User: The target, a DUF3848 domain-containing protein from Fusobacterium, offers a surface where acidic side chains lie among greasy ones. How does a nanobody cover the greasy parts without burying charges unpaired?

Target: MSKRKKNLEKVIQQCQKTLDRIDEELTKPEPKLTPYDIEMGNFDEVPRLILKEAKKQIKIMMQVLDKNEYMPDYIYPLIDSYLIDTELCDLLFETESIYKKYT

Starting nanobody: EVQLVESGGGLVQPGGSLRLSCAASDYTGTFGPMGWYRQAPGKGREFVAAITRRGIAVYADSVKGRFTISRDNSKNTVYLQMNSLRAEDTAVYYCAANPSKGRRRRYWGQGTQVTVSS

Predicted complex (target, then binder):
């Protein structure tokens, strides 16, 4: 297997892992956040709207596998406002990094 | 009272290097994500780099390959190694840190000036 084909398989595996974890999170009851929770940054997990957008973009990444043809932007809300200490947030960053590195 | 204190800024010539540090005071425990943002005169604040508690680093495209973020969790300290500095890197650099658990809003430092000029 060529180095490029191995790299693209790595990207696909990472994307699928993250999609599975997003799907697992989306099956849970939606958290009830008060205005105070939002103001104080009391989030247990990445907001659902952001997860749904990331899922959409990661699916496109898996289809295109070329950062010059498709560059995701789902990390920018995380960087700006929603850096949360969770496995899923780490996976979202790691997936974007691996995509940009190997495609 | 939690305070983030940046250090290591200064004046440097193009192509030079600087190492920024940001240490927290009076914080019990380990921060979650920590990062660096910058603001040039007349511009909005822009993301530079962040590193998660578990060590996943993310960089702005404009600094990737030139800057390296790292952290020391035992000291609640984040570092930014800045190499191959350019005039457009001139800005006030701000440290940011998010609590791991407890879900308090992000803490910000007061900033340190970085000036890249011949």
């Amino acid at each position: 297997m060529s180095k490029r084909k191995k790299n693209l398989e790595k990207v696909i595996q990472q994307c699928q892992k993250t999609l599975d974890r997003i799907d697992e999170e989306l099956t849970k009851p939606e958290p009830k956040l008060t205005p105070y929770d939002i103001e104080m940054g009391n989030f247990d997990e990445v907001p659902r709207l952001i997860l749904k957008e990331a899922k959409k973009q990661i699916k496109i990444m898996m289809q295109v596998l070329d950062k010059n043809e498709y560059m995701p932007d789902y990390i920018y809300p995380l960087i700006d406002s929603y850096l949360i200490d969770t496995e899923l947030c780490d996976l979202l960053f790691e997936t974007e990094s691996i995509y940009k590195k190997y495609t | 009272e939690v305070q983030l204190v940046e250090s290591g800024g200064g004046l440097v010539q193009p192509g030079g290097s600087l190492r920024l540090s940001c240490a927290a005071s009076d914080y019990t425990g380990t921060f979650g994500p920590m990062g660096w943002y910058r603001q040039a005169p007349g511009k909005g604040r822009e993301f530079v780099a962040a590193i998660t508690r578990r060590g996943i680093a993310v960089y702005a495209d404009s600094v990737k390959g030139r800057f390296t973020i790292s952290r020391d969790n035992s000291k609640n300290t984040v570092y930014l190694q800045m190499n191959s500095l350019r005039a457009e890197d001139t800005a006030v650099y701000y440290c940011a840190a998010n609590p791991s658990k407890g879900r308090r809003r992000r803490y910000w430092g007061q900033g340190t000036q970085v000036t890249v000029s011949s």

Reply: We can compare candidates with the baseline, the best design so far, numbering each chain sequentially. All structures and binding effects here come from prediction, not laboratory measurement.

User: The first candidate carries P33L, R53S and S100A. In the binder, CDR1's Pro33 touches target Leu83, Ile84 and Asp85, while CDR2's Arg53 forms a salt bridge with Asp85 and CDR3's Ser100 rests against it. Is stronger binding predicted?

Reply: Yes, and this becomes the baseline. Leu33 reaches target Phe93, Ser53 hydrogen-bonds to Asp85 through side chain and backbone, and Ala100 makes no lasting contact. Binder Thr52 gains a hydrogen bond to target Asp90. Serine may fit beside Asp85 better than arginine, though the edits share the credit.

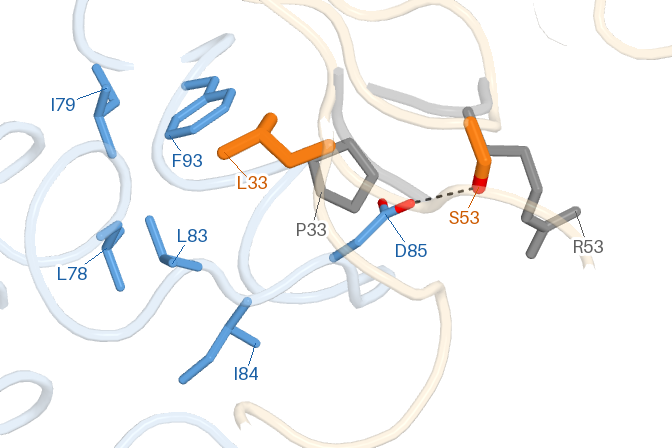
P33L and R53S near target Asp85 and Phe93, with old side chains gray, new ones orange and target residues blue. These views use one predicted model apiece and draw its polar contacts as dashes; the text counts only contacts that most of the models share.

User: Take T52P with Y59W, both in CDR2. Thr52 hydrogen-bonds to target Asp90 and touches Phe93; Tyr59 grazes target Lys100. What happens to binding?

Reply: It is predicted to drop sharply, with no reliable placement of the nanobody. Proline lacks threonine's hydroxyl and may distort the loop.

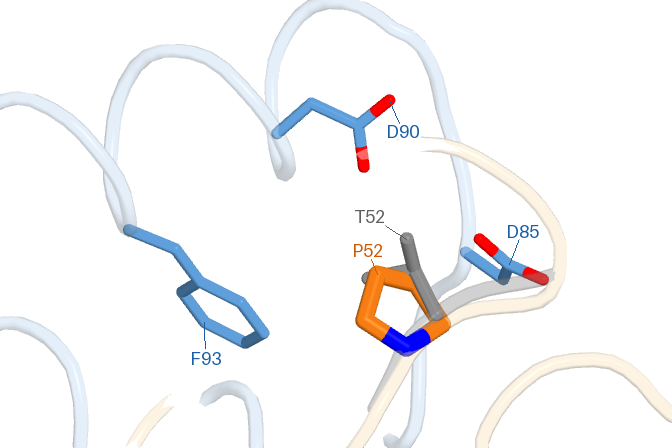
T52P, overlaid on the baseline pose, near target Asp90 and Phe93.

User: Could L33Y with Y59T weaken the interaction? Leu33 lies against target Phe93, and Tyr59 skims target Lys100.

Reply: Yes, severely in the prediction, which finds no dependable arrangement. Tyrosine may be too bulky at 33, but Y59T could also be responsible.

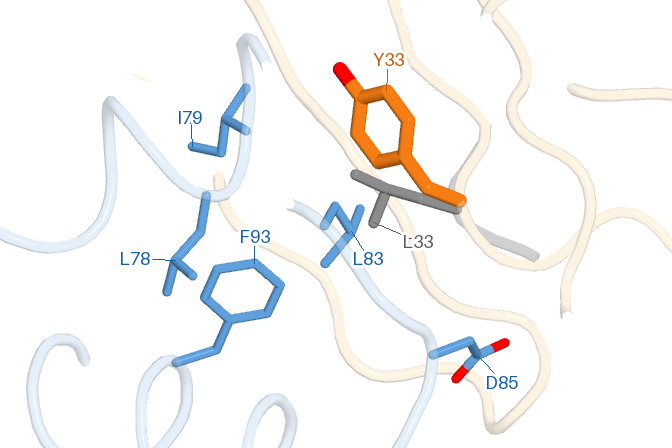
L33Y near target Leu83 and Phe93.

User: I need something at least as good as the baseline. In CDR3, Asn98 touches target Leu83, and Arg103 shares a backbone hydrogen bond with target Gly41. Does N98I with R103Y clear that bar?

Reply: No, it is predicted to fall short. Ile98 still meets Leu83, but Tyr103 has no stable partner, and binder Leu33 leaves target Phe93. Those losses may explain the decline.

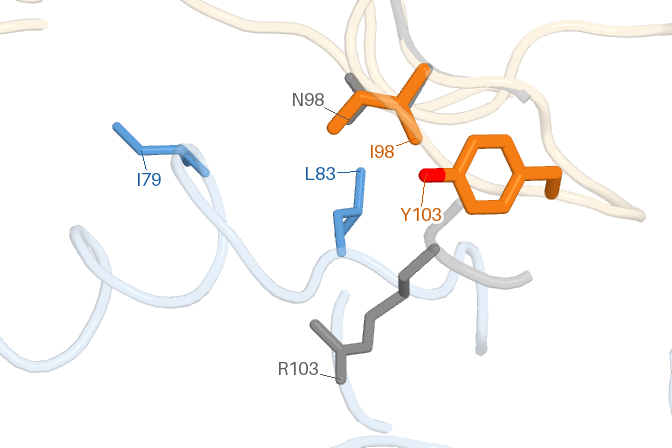
N98I and R103Y near target Ile79 and Leu83, with the baseline overlaid.

User: Does L33S with V58L improve recognition? Leu33 contacts target Phe93, and CDR2's Val58 contacts both Ile79 and Phe93.

Reply: No, predicted recognition is far worse, and the binding position is uncertain. Serine offers little greasy surface to Phe93, while leucine may crowd valine's space.

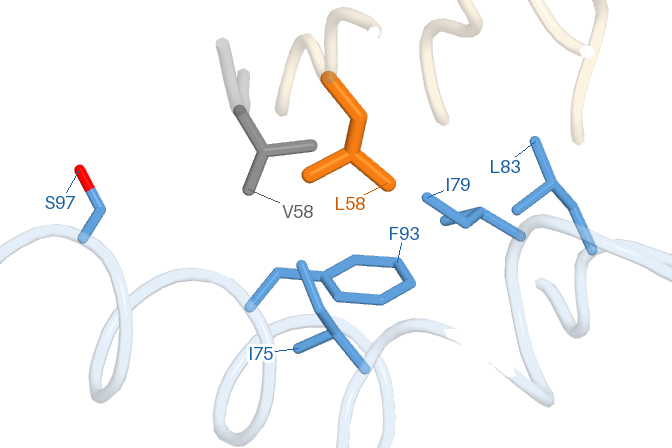
V58L near target Ile79 and Phe93.

User: T52R and R103F replace the threonine bonded to target Asp90 and the arginine whose backbone meets target Gly41. Is tighter binding predicted?

Reply: No, much weaker, without a trustworthy complex. Arginine could in principle pair with Asp90, but may be too long for this spot.

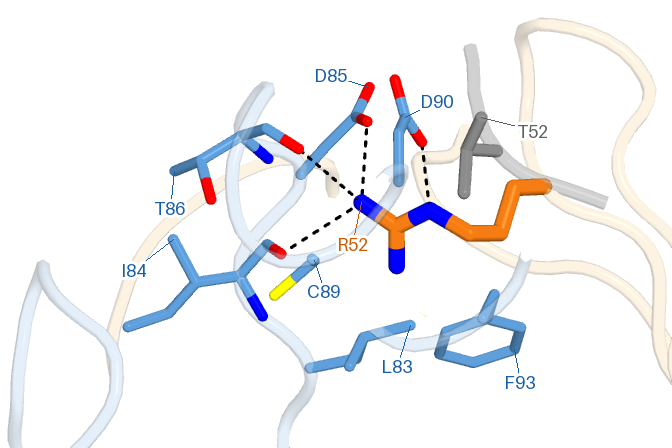
T52R near target Asp85, Asp90 and Phe93.

User: What happens with N98F and R103L? Asn98 sits against target Leu83, and Arg103 bonds to the backbone of target Gly41.

Reply: Predicted binding falls steeply, and no clear docking emerges. A ring may not fit at 98, or CDR3 may miss the arginine.

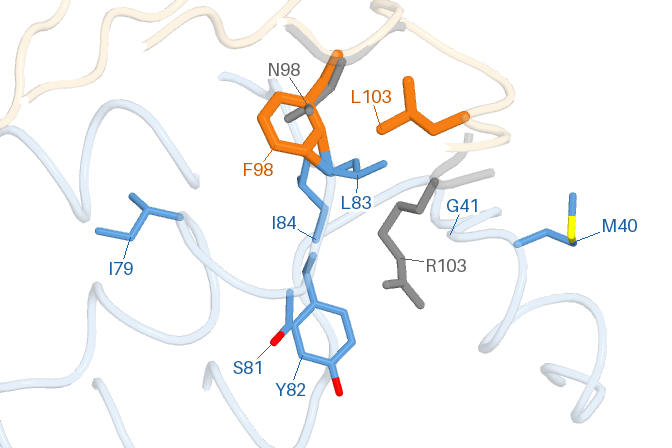
N98F and R103L near target Gly41 and Leu83.

User: Could G32L, I56L and N98P weaken binding? CDR1's Gly32 brushes target Asp85, CDR2's Ile56 lies along Asp90 and Glu94, and Asn98 meets Leu83.

Reply: Yes, a large loss is expected, with the interface unresolved. Replacing glycine and adding proline both restrict the backbone, so loop shape may suffer.

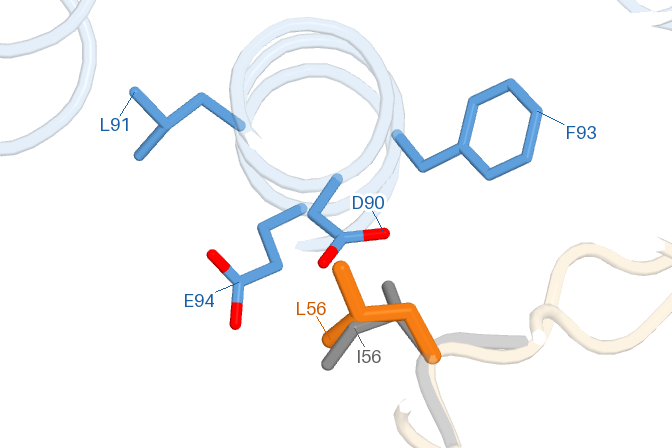
I56L, overlaid on the baseline pose, near target Asp90 and Glu94.

User: CDR2's Arg54 forms salt bridges with target Asp85 and Asp90 and hydrogen-bonds to Thr86's backbone. Asn98 touches target Leu83, and CDR3's Lys101 pairs with target Asp44. Does R54Y with N98A and K101H at least match the baseline?

Reply: No, it is predicted to fall far below, with no credible placement. Losing positive charge beside these aspartates is a plausible cause.

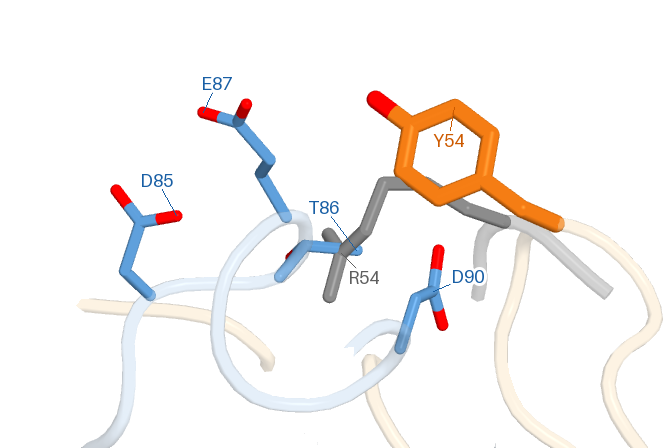
R54Y near target Asp85, Thr86 and Asp90.

User: Does F31M with R54G improve recognition? CDR1's Phe31 has no regular partner, while Arg54 bridges target Asp85 and Asp90.

Reply: No, predicted recognition worsens. Met31 stays unengaged and Gly54 hardly reaches the aspartates. Binder Arg104 gains contacts with target Asp44 and Ile84, apparently too little to offset the lost salt bridges.

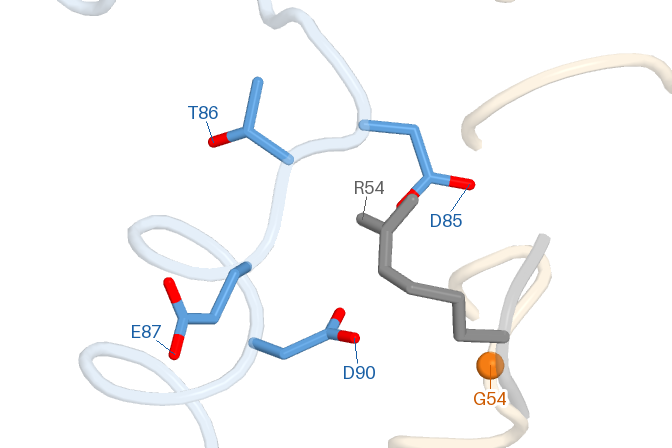
R54G near target Asp85 and Asp90.

User: Consider G32R, R54Y and R103I. Gly32 skims target Asp85, Arg54 pairs with Asp85 and Asp90, and Arg103 bonds to Gly41. Is the prediction stronger binding?

Reply: No, far weaker, with no settled orientation. An arginine at 32 apparently cannot make up for those removed, and may itself strain CDR1.

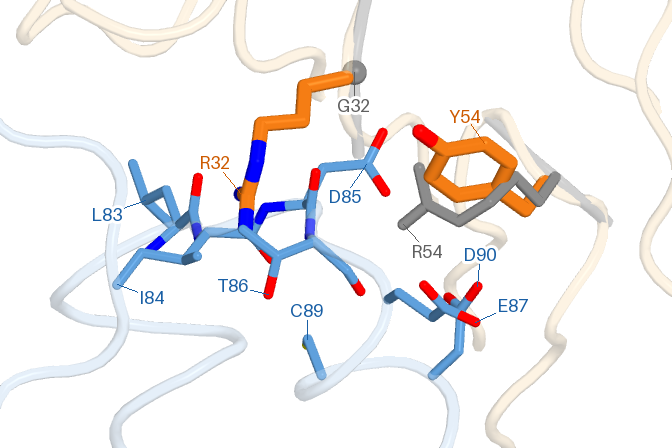
G32R and R54Y, overlaid on the baseline pose, near target Asp85 and Asp90.

User: What happens with N98T and R106K? Both old CDR3 residues touch target Leu83, and Arg106 also hydrogen-bonds to Ile79's backbone.

Reply: Predicted binding goes up, making this the baseline. Both new residues keep those contacts, and Lys106 adds a salt bridge with target Asp80. Binder Arg104 gains a hydrogen bond to target Gly41, and binder Lys64 no longer crowds the like-charged target Lys100. Better charge pairing may contribute, though neither edit is tried alone.

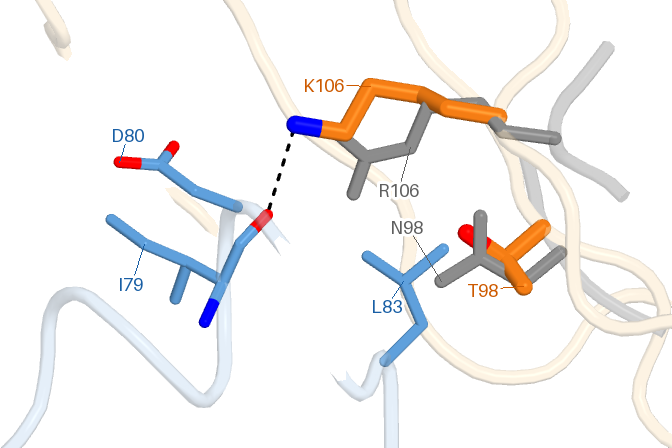
N98T and R106K near target Ile79, Asp80 and Leu83.

User: Could R104Y with R105S weaken things? In CDR3, Arg104 hydrogen-bonds to the backbone of target Gly41 and Phe43, while Arg105 grazes Leu83.

Reply: Yes, greatly, according to the prediction. Tyr104 rests on target Asn42 without those bonds, Ser105 finds no partner, and binder Arg103 leaves target Met40. CDR3 probably loses its hold on that loop.

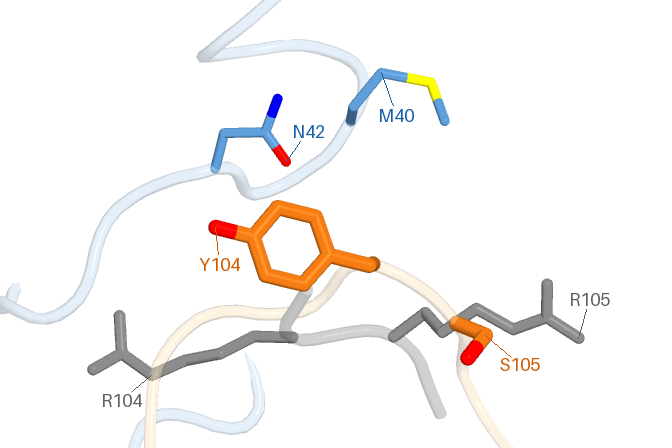
R104Y and R105S near target Met40 and Asn42, with the baseline overlaid.

User: Does T52V with R105Y hold the baseline's level? Thr52 bonds to target Asp90 beside Phe93, and Arg105 only brushes Leu83.

Reply: No, it is predicted to miss by far, yielding no reliable complex. Valine has threonine's shape without its hydroxyl, suggesting that the Asp90 bond matters, although R105Y clouds the comparison.

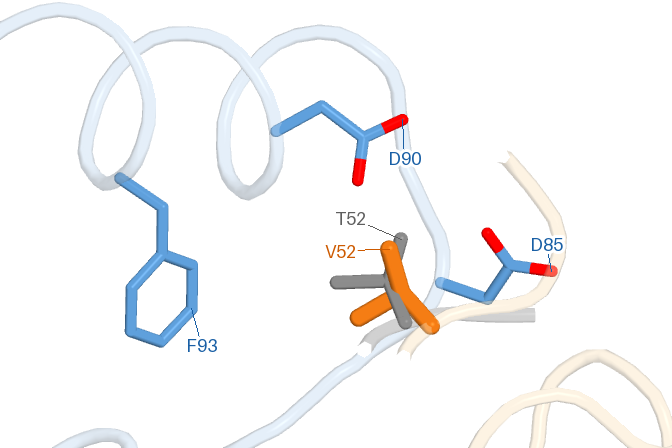
T52V near target Asp90 and Phe93.

User: Does R103F with R104F improve recognition? Arg103 now lies against target Met40, and Arg104 bonds to the backbone of Gly41 and Phe43.

Reply: No, it is expected to be much worse. Phe103 keeps Met40, and Phe104 touches target Gly41, Phe43, Tyr82 and Ile84, but binder Tyr37 loses its hydrogen bond to target Ile79. Greasy contact seems a poor substitute for hydrogen bonds here.

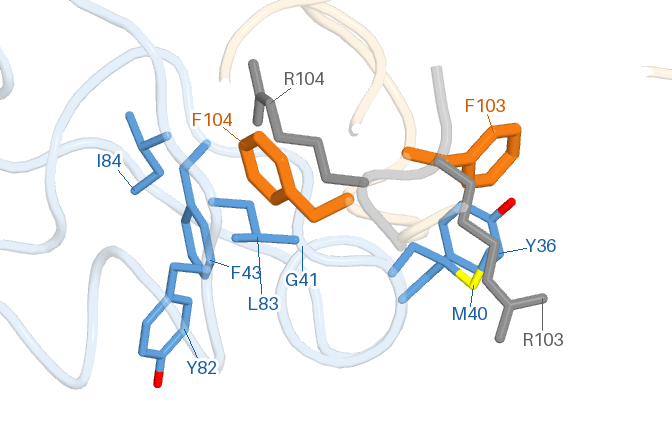
R103F and R104F near target Met40, Phe43 and Tyr82.

User: Is G102D with R104K predicted to bind more strongly? CDR3's Gly102 skims target Met40 and Gly41, and Arg104 bonds to that loop's backbone.

Reply: No, more weakly. Asp102 makes no lasting contact, and Lys104 touches target Glu39, Met40 and Gly41 without arginine's hydrogen bonds. Charge alone may not suffice at 104, or Asp102 may disturb the loop.

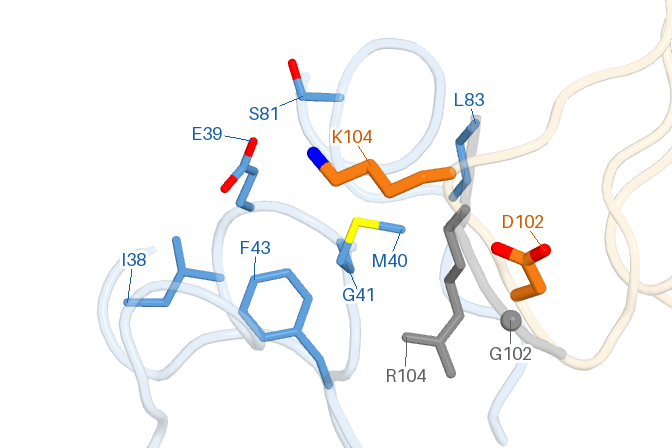
G102D and R104K near target Glu39, Met40 and Gly41.

User: What happens with T30P and K101E? Neither CDR1's Thr30 nor Lys101 holds a consistent target contact in this baseline.

Reply: Predicted binding rises, and this becomes the baseline. Neither new residue engages the target, and hydrogen bonds from binder Tyr37 to target Asp80 and binder Arg104 to target Phe43 disappear. The contacts do not explain the gain; an effect on loop shape is only a guess.

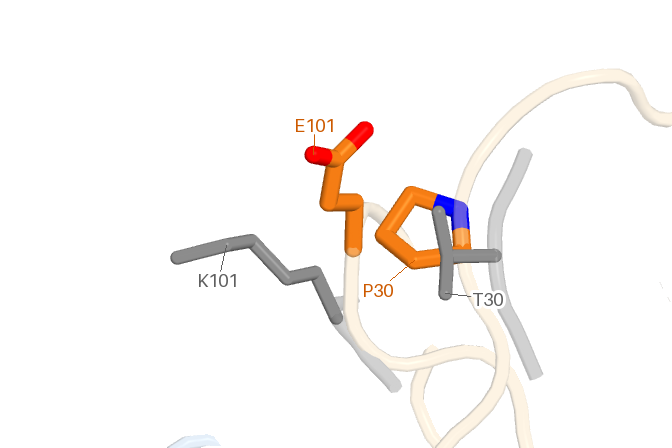
T30P and K101E, with no target residue close enough to draw.

User: Could S53G with R54N weaken the interaction? Ser53 hydrogen-bonds to target Asp85, and Arg54 holds Asp85, Thr86 and Asp90.

Reply: Yes, the modelled loss is large. Gly53 lets go, and Asn54 keeps only a hydrogen bond to Asp90. CDR2 releases Asp85, which likely outweighs a new salt bridge from binder Arg104 to target Asp44.

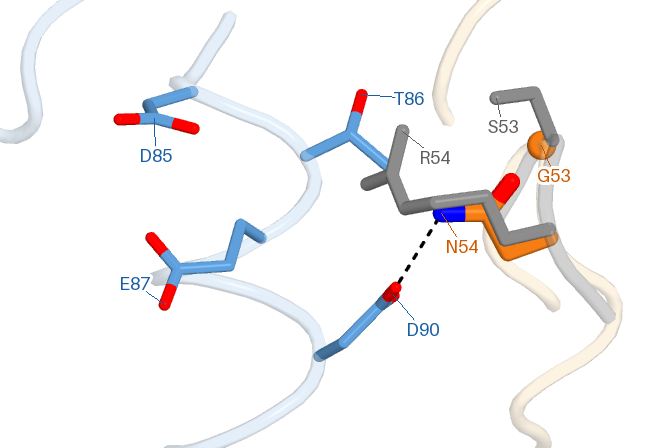
S53G and R54N near target Asp85 and Asp90.

User: Does the I56T, Y59F and K106E candidate clear the bar? Ile56 lies along target Asp90 and Glu94, Tyr59 grazes target Lys100, and Lys106 bonds to Ile79's backbone.

Reply: No, it is predicted to fall far short. Thr56 keeps its neighbours, adding Phe93 and a hydrogen bond to Asp90, and Phe59 still grazes Lys100. Glu106 loses the Ile79 bond and sits near target Asp80, where repulsion is a likely culprit.

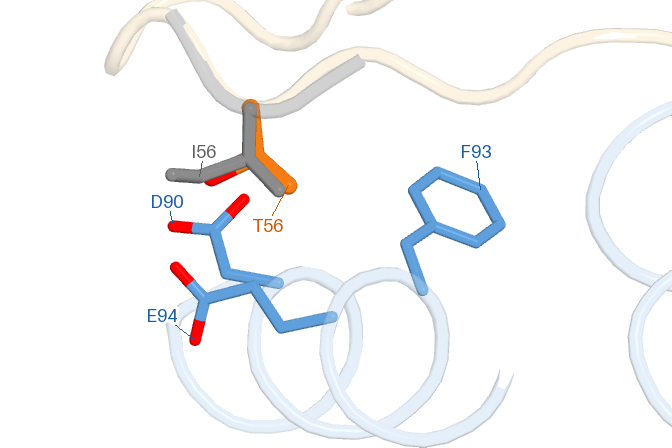
I56T near target Asp90, Phe93 and Glu94.

User: Which design is best overall?

Reply: The one combining T30P, P33L, R53S, N98T, S100A, K101E and R106K. It is predicted to bind far better than the start, with moderate confidence in its interface.

Final nanobody: EVQLVESGGGLVQPGGSLRLSCAASDYTGPFGLMGWYRQAPGKGREFVAAITSRGIAVYADSVKGRFTISRDNSKNTVYLQMNSLRAEDTAVYYCAATPAEGRRRKYWGQGTQVTVSS

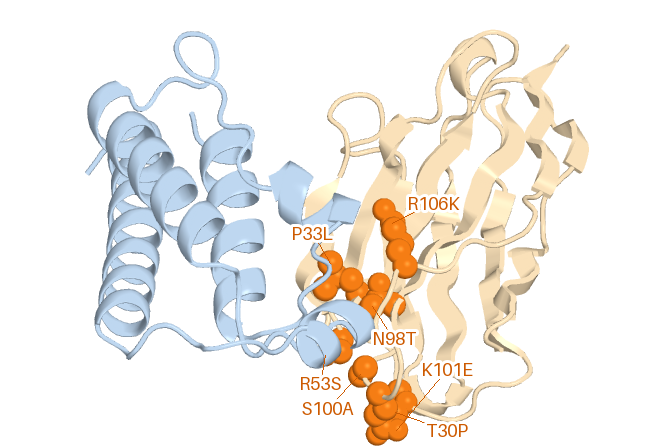
The final complex, with target pale blue, binder pale orange and side chains that differ from the start as orange spheres.

User: What does this target want from a binder?

Reply: The predictions favor a polar CDR2 grip on target Asp85 and Asp90: small hydroxyl side chains at binder positions 52 and 53, and arginine at 54. Beside it, mid-sized greasy residues suit the surface, with Leu33 and Val58 against target Phe93 and Ile56 along Asp90 and Glu94. In the framework, Phe47 and Tyr37 meet target Ile79, and Asp61 pairs with target Lys100.

In CDR3 they favor threonine at 98, arginines at 103 and 104 along the target's Met40 to Asn42 stretch, and lysine at 106 for Ile79's backbone. They disfavor removing Thr52's hydroxyl or Arg54's charge, trading the CDR3 arginines for greasy or aromatic residues, and placing an acid near target Asp80. Since every candidate combines edits, each single-position preference remains an inference.